The starting design is a 126-residue nanobody, modelled against a transposon-transfer assisting protein from Bacillota.

Target sequence: MRFTDDEWMLMMLYSPGTRTGLIAELQTMQKSLTGRDRNLRRWTASLLTKLAEMTDAEYGALDLYPDE

Starting nanobody: QVQLVESGGGLVQAGGSLRLSCAASGRTSSVLAFGWFRQAPGKEREIVGAIRWSEDRTYYADSVRGRVTISRDYAQNTVYLQMNSLKPEDTAVYYCAAFPNPDDDDSGPGSILVYWGQGTQVTVSS

Here is the predicted structure of the unmutated complex.
Amino acid sequence: MRFTDDEWMLMMLYSPGTRTGLIAELQTMQKSLTGRDRNLRRWTASLLTKLAEMTDAEYGALDLYPDE
Amino acid sequence: QVQLVESGGGLVQAGGSLRLSCAASGRTSSVLAFGWFRQAPGKEREIVGAIRWSEDRTYYADSVRGRVTISRDYAQNTVYLQMNSLKPEDTAVYYCAAFPNPDDDDSGPGSILVYWGQGTQVTVSS
Repeated sequence: MRFTDDEWMLMMLYSPGTRTGLIAELQTMQKSLTGRDRNLRRWTASLLTKLAEMTDAEYGALDLYPDE
Repeated sequence: QVQLVESGGGLVQAGGSLRLSCAASGRTSSVLAFGWFRQAPGKEREIVGAIRWSEDRTYYADSVRGRVTISRDYAQNTVYLQMNSLKPEDTAVYYCAAFPNPDDDDSGPGSILVYWGQGTQVTVSS
């Protein structure tokens, strides 16, 4: 699974540590977003699609903090 | 409900360093993370990096990795972008953004916003 820089940023910023938890956080944000930030809405929708297509194990293998 | 003011931009020679500041005011307790973005003339705005506010966790775009550091002063509600080894291609307007915590108590559609500062110009001459 390949993620854009913006999607990596969202995962790093919002992930509580699990795939299902991140999905929940992003869905909450998506529900509250307006047309005022088209890019954030687009990035969130794309990331949600990718998260739905992966397993918890695949998610757990991601290195969200590569600078360590 | 969050105001962001960037400062610290200016003209610098290639190879030099600058430290940008982003002072946050208002309801900063609802901010999950701050990000630094930049936009060069004729280009789209791009991420530089971000920091989660409560944790000292950072992310950096590949184009700047190893040359920039994001830090915070929690007591002063200020986020910093330290840029080293500057190149002419780093010339851009740099923006601070505040990303809300979606779990914070806000009601209704449109109540969660990303807040942007006015930007600060960084010019790197050869």

Residues are numbered sequentially along each chain, not by an antibody scheme. All structures and binding outcomes here come from computation, not measurement.

The nanobody gathers around a helical stretch of the target that displays M9, M12, L13 and Y14, touching it with all three CDRs and part of the framework. CDR2 and nearby framework residues also reach the target's tail at Y65 and D67, while CDR3 extends toward target T28, M29, S32 and L40. This design is the first lead, and each round is built on the current lead.

Round 1 makes two replacements in CDR3, F99H/D103W. F99 rests against target M9 and L13, and D103 sits near the like charge of target E25. The variant is predicted to bind less avidly than the current lead and is set aside. It yields no reliable pose, so there are no new contacts to read. A polar histidine may suit the greasy patch poorly, but the bulky tryptophan could also be responsible.

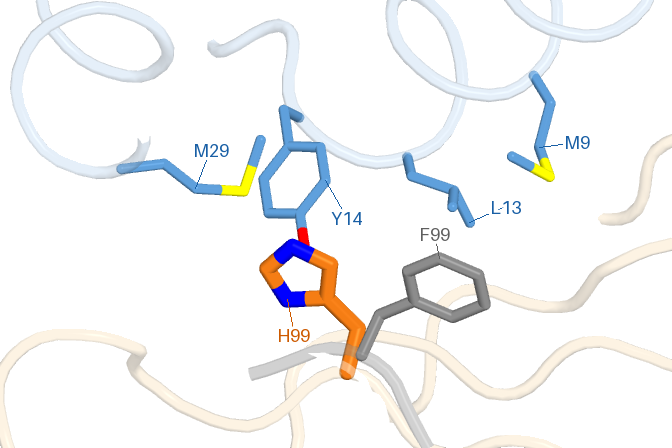
F99H overlaid on the lead's pose, with the old side chain in gray, the new one in orange and target M9, L13, Y14 and M29 in blue. Throughout, dashed lines are the polar contacts of just the one model drawn; some don't hold up in repeat predictions, and the text doesn't count them.

Round 2 tries R52Q in CDR2. The arginine lies against target M12 and L13 and hydrogen-bonds to the backbone of L13 and S15. The replacement is expected to give an equivalent binder, so the lead stays. Glutamine touches the same two side chains and bonds to the backbone of M12 and L13, which suggests that a positive charge is not required here.

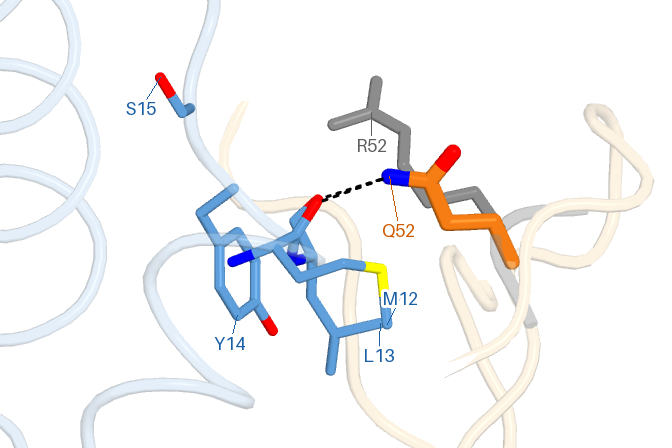
R52Q beside target M12, L13, Y14 and S15.

Round 3 is R57I, also in CDR2, where arginine both leans on target Y65 and hydrogen-bonds to it. The prediction places it level with the current lead, and it is not kept. Isoleucine contacts target Y65 and E68, while binder R52 picks up a bond to the backbone of target M12. These gains may offset the lost hydrogen bond.

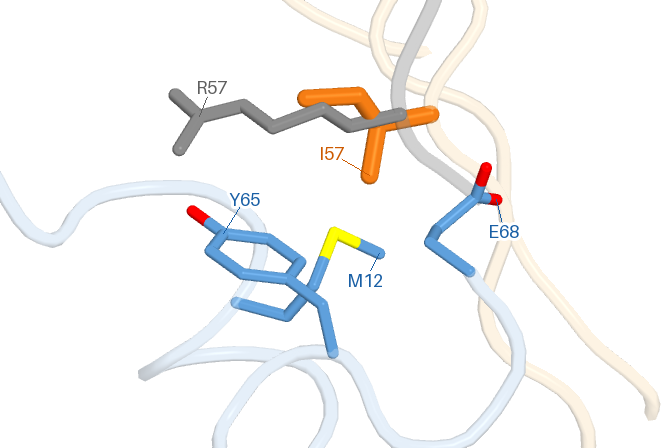
R57I with target M12, Y65 and E68.

Round 4 makes R52F, replacing the arginine that contacts target M12 and L13 and bonds to the nearby backbone. This variant is likely to bind about as well as the current lead, which stands. Phenylalanine keeps the contact with M12 and L13 without those bonds, and small gains and losses appear elsewhere. Arginine, glutamine and phenylalanine all cover the same two residues, so that coverage may be the position's main job.

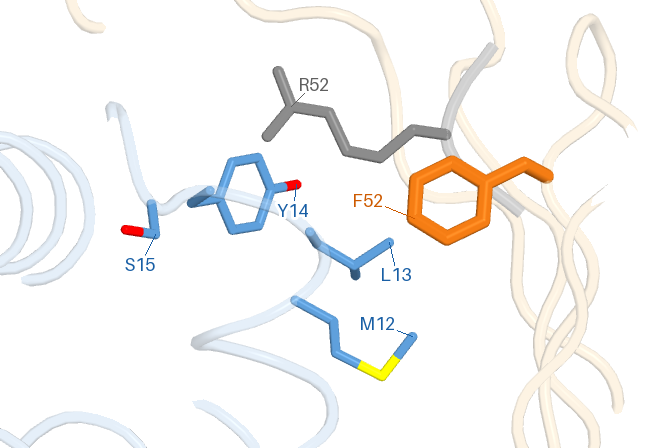
R52F beside target M12, L13, Y14 and S15.

Round 5 tests F99I, changing the CDR3 ring that meets target M9 and L13. The model rates it a poorer binder than the current lead, and it is dropped. No dependable pose emerges. Isoleucine is hydrophobic too, so the site probably asks for more than that, perhaps the reach and flat face of a ring.

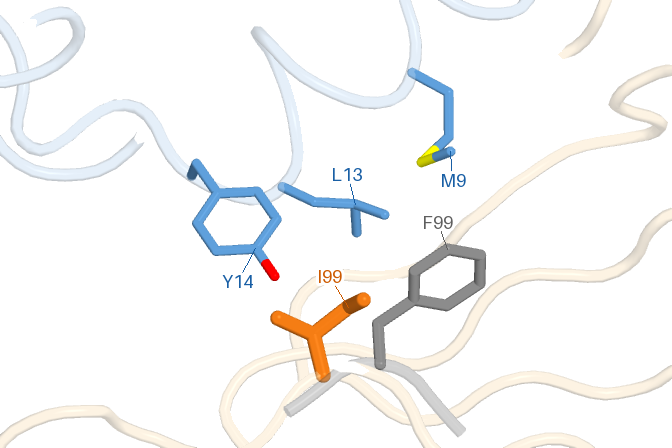
F99I with target M9, L13 and Y14.

Round 6 introduces I51T in CDR2, at a residue with no consistent target contact. Predicted binding comes out above the current lead's, and I51T is carried forward. The threonine only grazes target L13, but other residues adjust. Binder R57 bonds to the backbone of target M12 and S15, and binder L32 gains contact with L13 as F99 loses it. The benefit is probably indirect, a matter of how CDR2 settles.

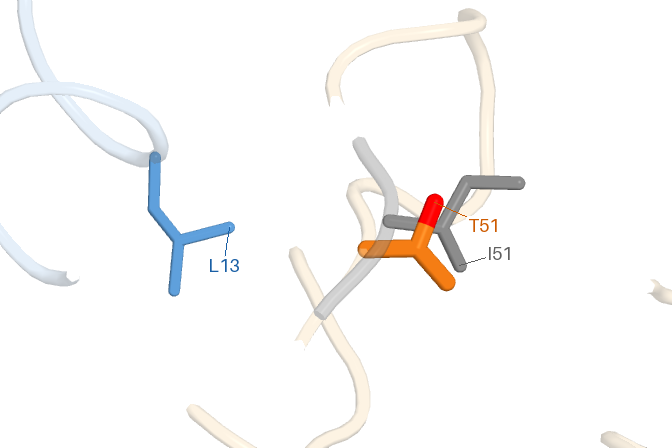
I51T near target L13.

Round 7 pairs D103G/L113F in CDR3. D103 is the acid near target E25, and L113 just brushes target D37. The pair is expected to bind less avidly than the current lead and is discarded. The pose shifts, with G103 skimming target S32 and F113 landing on M9. Binder F99 regains target L13, but binder L32, F37 and I47 lose their contacts with L13, W43 and D5, respectively. The larger ring may favor a different seating, though the two edits cannot be separated.

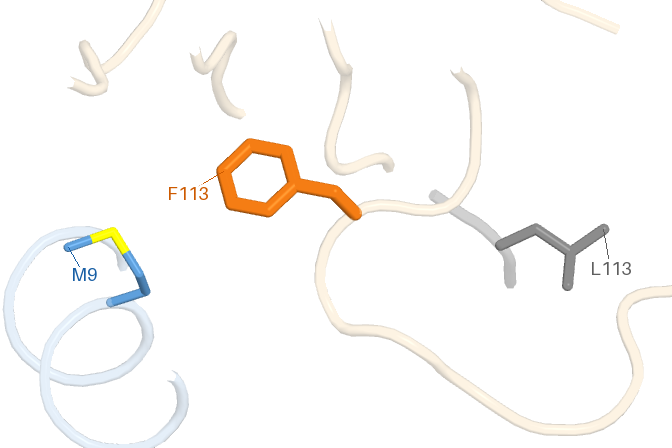
L113F with target M9, the old binder overlaid on the new pose.

Round 8 is F99S, at the CDR3 phenylalanine that now rests on target M9. Relative to the current lead, it is predicted to make a far poorer binder, and F99 stays. The model finds no convincing pose. A small polar serine would presumably leave a gap against the hydrophobic helix.

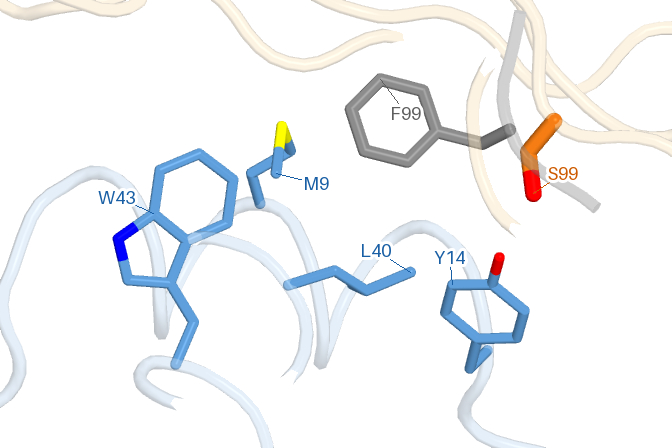
F99S overlaid on the lead's pose, with target M9, Y14, L40 and W43.

Round 9 tries S107G, at a CDR3 serine with no lasting hold on the target. The calculation puts it level with the current lead, so it is not adopted. Glycine makes no stable contact either, and the one addition is binder I47 touching target D6. The serine side chain appears to contribute little.

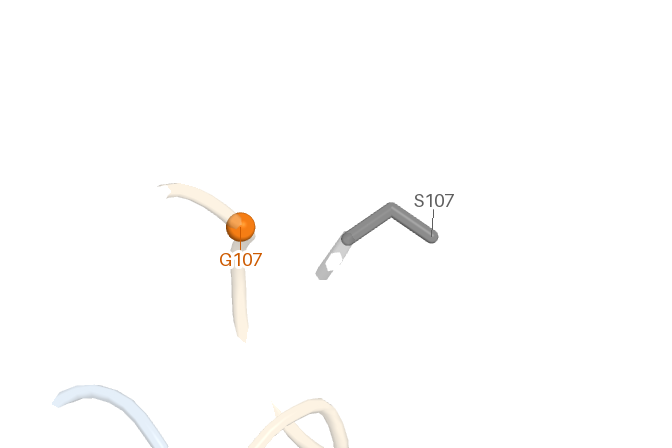
S107G, with no target residue close enough to be drawn.

Round 10 combines Y59R/V114L. In CDR2, Y59 hydrogen-bonds to target D5 and lies across D5, W8, M9 and M12. In CDR3, V114 touches target L40 and bonds through its backbone to D37. The variant is predicted to bind more avidly than the current lead, and both replacements are kept.

R59 gives up D5 but still covers W8, M9 and M12, and it reaches the target's tail, touching P66 and bonding to the backbone of D63 and L64. Arginine suits such a spot, with a long stem for hydrophobic contact and a tip that donates hydrogen bonds. L114 keeps its backbone bond and now presses on target D37 and W43 as well as L40. Binder F99 adds target L10 and L13, and binder Y60 bonds through its backbone to target D67. Either replacement, or both, could account for the gain.

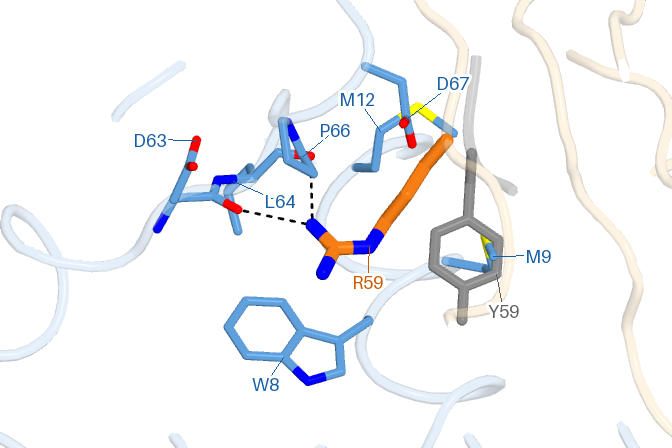
Y59R among target W8, M9, M12, D63, L64, P66 and D67.

Round 11 makes A50R in CDR2, where the alanine sits against target L13. The result is expected to be a much poorer binder than the current lead and is left behind. There is no trustworthy pose to inspect. A long, charged side chain probably cannot fit where a methyl group meets the helix.

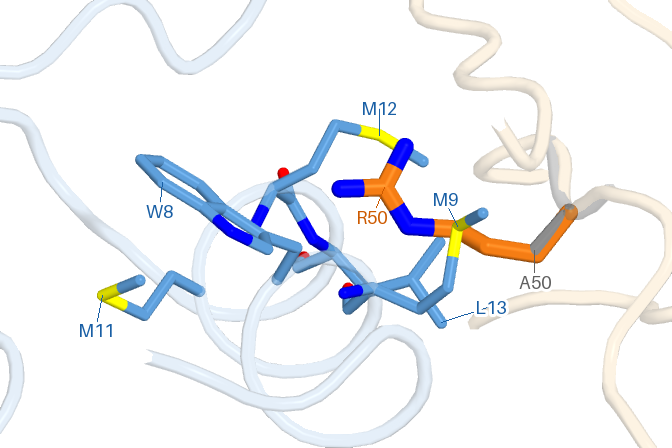
A50R overlaid on the lead's pose, with target W8, M9, M11, M12 and L13.

Round 12 tests R59N/G110S. R59 spans the target's helix and tail, and G110 in CDR3 forms a backbone-to-backbone hydrogen bond with target S32. The prediction falls far below the current lead, which is retained. N59 touches only target M12, and S110 merely brushes S32. Binder F99, P100 and P102 also lose target L10, L40 and T28, respectively. Asparagine looks too short to span the site, but the loss of glycine's backbone freedom may matter too.

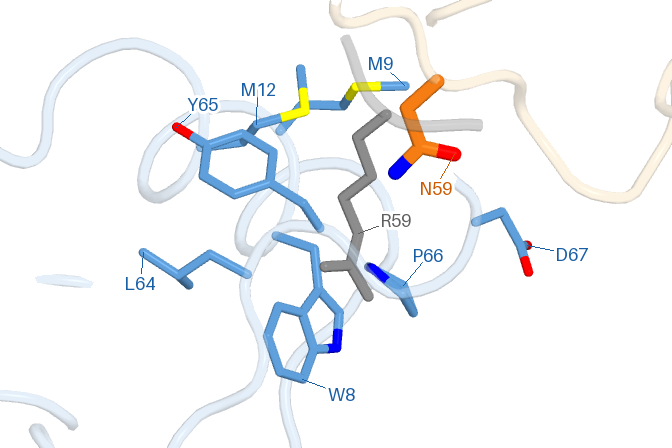
R59N with target W8, M9, M12, L64, Y65, P66 and D67.

Round 13 makes R59H alone, replacing the arginine that covers target W8, M9, M12 and P66 and bonds to the tail. It is predicted to bind far less avidly than the current lead and is dropped. Histidine keeps W8 and M9 but loses the rest. Despite a few new contacts elsewhere, binder F99 slips off target L10 and Y14. This single change supports the idea that arginine's reach to the tail matters.

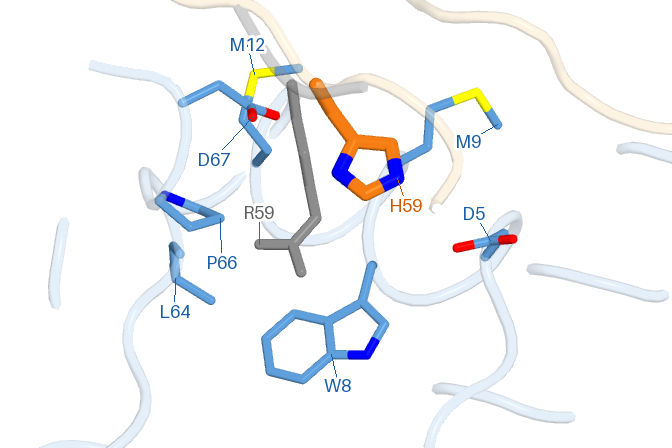
R59H with target D5, W8, M9, M12, L64, P66 and D67.

Round 14 is T51Y/L113P. T51 in CDR2 lightly touches target M12 and L13, and L113 in CDR3 now lies against target D37. The pair makes a far poorer binder than the current lead in the model, and neither edit is kept. Y51 only skims M12, and P113 hardly meets D37. Binder R57 gains a salt bridge to target E68, but CDR3 loses contacts with target L10, T28 and L40. Proline may distort that loop or tyrosine may crowd CDR2, and this round cannot tell which.

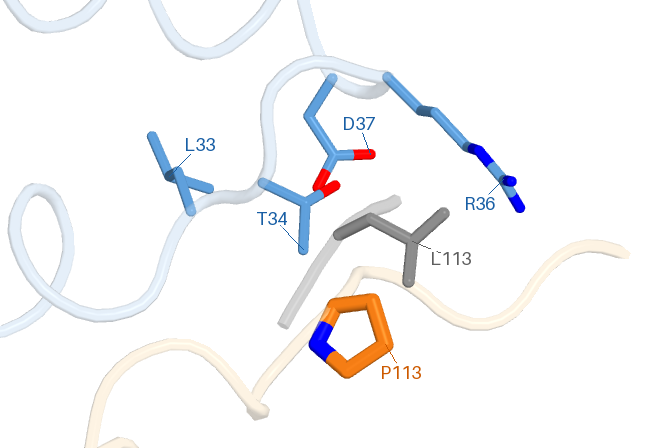
L113P beside target L33, T34, R36 and D37.

Round 15 tries I112S in CDR3. The isoleucine nestles against target S32 and L33, and its backbone bonds to the backbone of S32 and T34. Computed binding ranks below the current lead's, so I112 stays. Serine holds on to S32 alone. Binder G110 and S111 lose their backbone bonds to it, and L114 loses target W43. The isoleucine side chain seems to brace this stretch so that its backbone lines up with the target's.

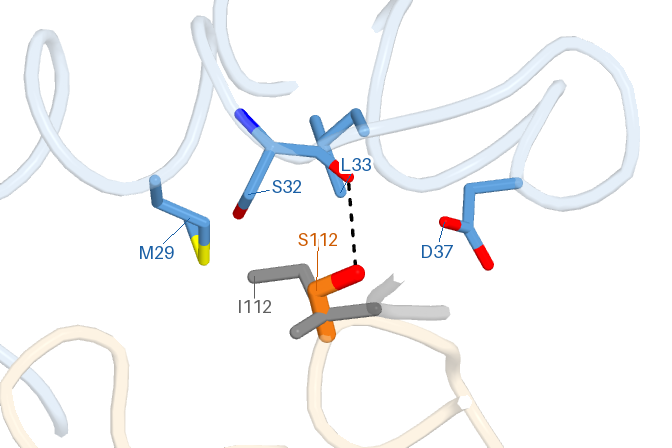
I112S with target M29, S32, L33 and D37.

Round 16 pairs I112L/L114V in CDR3. I112 holds target S32 to T34, while L114 contacts target D37, L40 and W43. The variant is expected to bind much less avidly than the current lead and is set aside. L112 has no stable contact, V114 keeps only L40, and binder F99 and P100 lose contacts too. Isoleucine's branching close to the backbone may matter, but the shorter residue at 114 could share the blame.

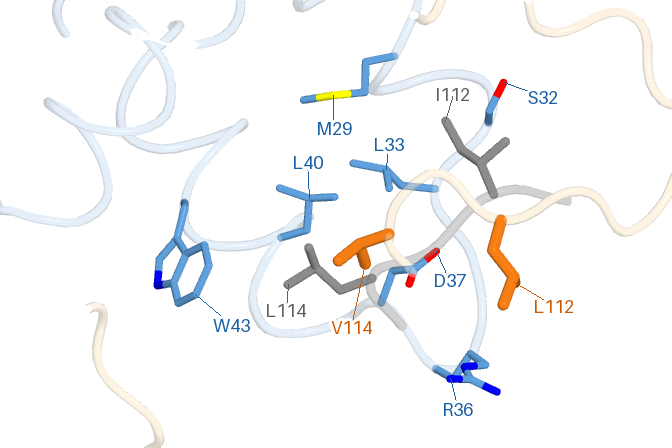
I112L/L114V with target M29, S32, L33, R36, D37, L40 and W43.

Round 17 makes S107V, at the CDR3 serine that has no regular target contact. Relative to the current lead, it is predicted to make a better binder, and it is carried forward. Valine just grazes target S32, and binder L114 no longer presses on target D37, so the contacts do not explain the gain. Since glycine made little difference here, one possibility is that branched valine steadies the loop.

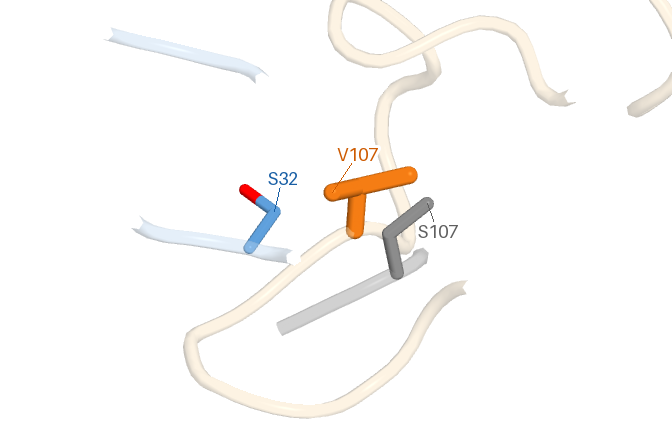
S107V near target S32.

Round 18 tests F99R in CDR3, where the ring now lies against target L10, L13 and Y14. The prediction places it far below the current lead, and it is not kept. The pose shifts, and R99 touches Y14 and forms a salt bridge with target E25. Although new contacts form elsewhere, binder L32 and R52 both lose target L13, and L32 also loses Y14. The charge pairing apparently cannot make up for the disturbed hydrophobic center.

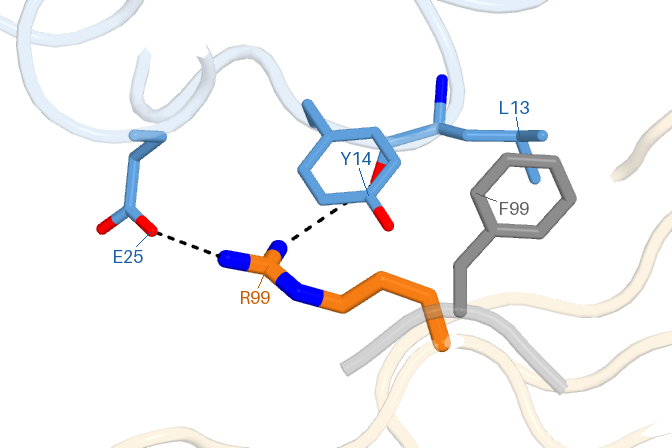
F99R with target L13, Y14 and E25, the old binder overlaid on the new pose.

The best design overall is the lead from round 17, carrying I51T/Y59R/S107V/V114L. It is predicted to bind far better than the starting nanobody, and its interface is modelled with confidence.

Final nanobody: QVQLVESGGGLVQAGGSLRLSCAASGRTSSVLAFGWFRQAPGKEREIVGATRWSEDRTRYADSVRGRVTISRDYAQNTVYLQMNSLKPEDTAVYYCAAFPNPDDDDVGPGSILLYWGQGTQVTVSS

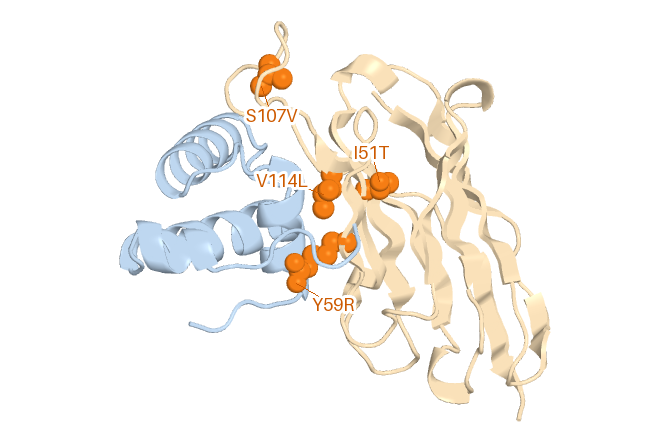
The whole final complex, with the target in pale blue, the binder in pale orange and the side chains that differ from the start as orange spheres.

For this target, the predictions favor a close hydrophobic fit to the helix running from W8 to Y14. At the center they favor phenylalanine at binder position 99, where isoleucine, serine and arginine all lower predicted binding, along with a small alanine at 50 facing target L13. Binder positions 52 and 57 are more forgiving, accepting glutamine or phenylalanine at the first and isoleucine at the second.

On one flank, the predictions favor arginine at binder position 59, long enough to cross the helix and bond to the backbone of the target's tail. On the other, they favor isoleucine at 112, within a CDR3 stretch that pairs with the backbone of target S32 and T34. Leucine at 114 reaches target L40 and W43, though its contribution was never isolated. Threonine at 51 and valine at 107 are also favored despite making little contact.

The changes to avoid, by these predictions, are a bulky charged residue at 50, loss of the phenylalanine at 99, a short side chain at 59 and edits that loosen the backbone pairing around 112. A new salt bridge is not predicted to rescue a design that gives up its hydrophobic contacts.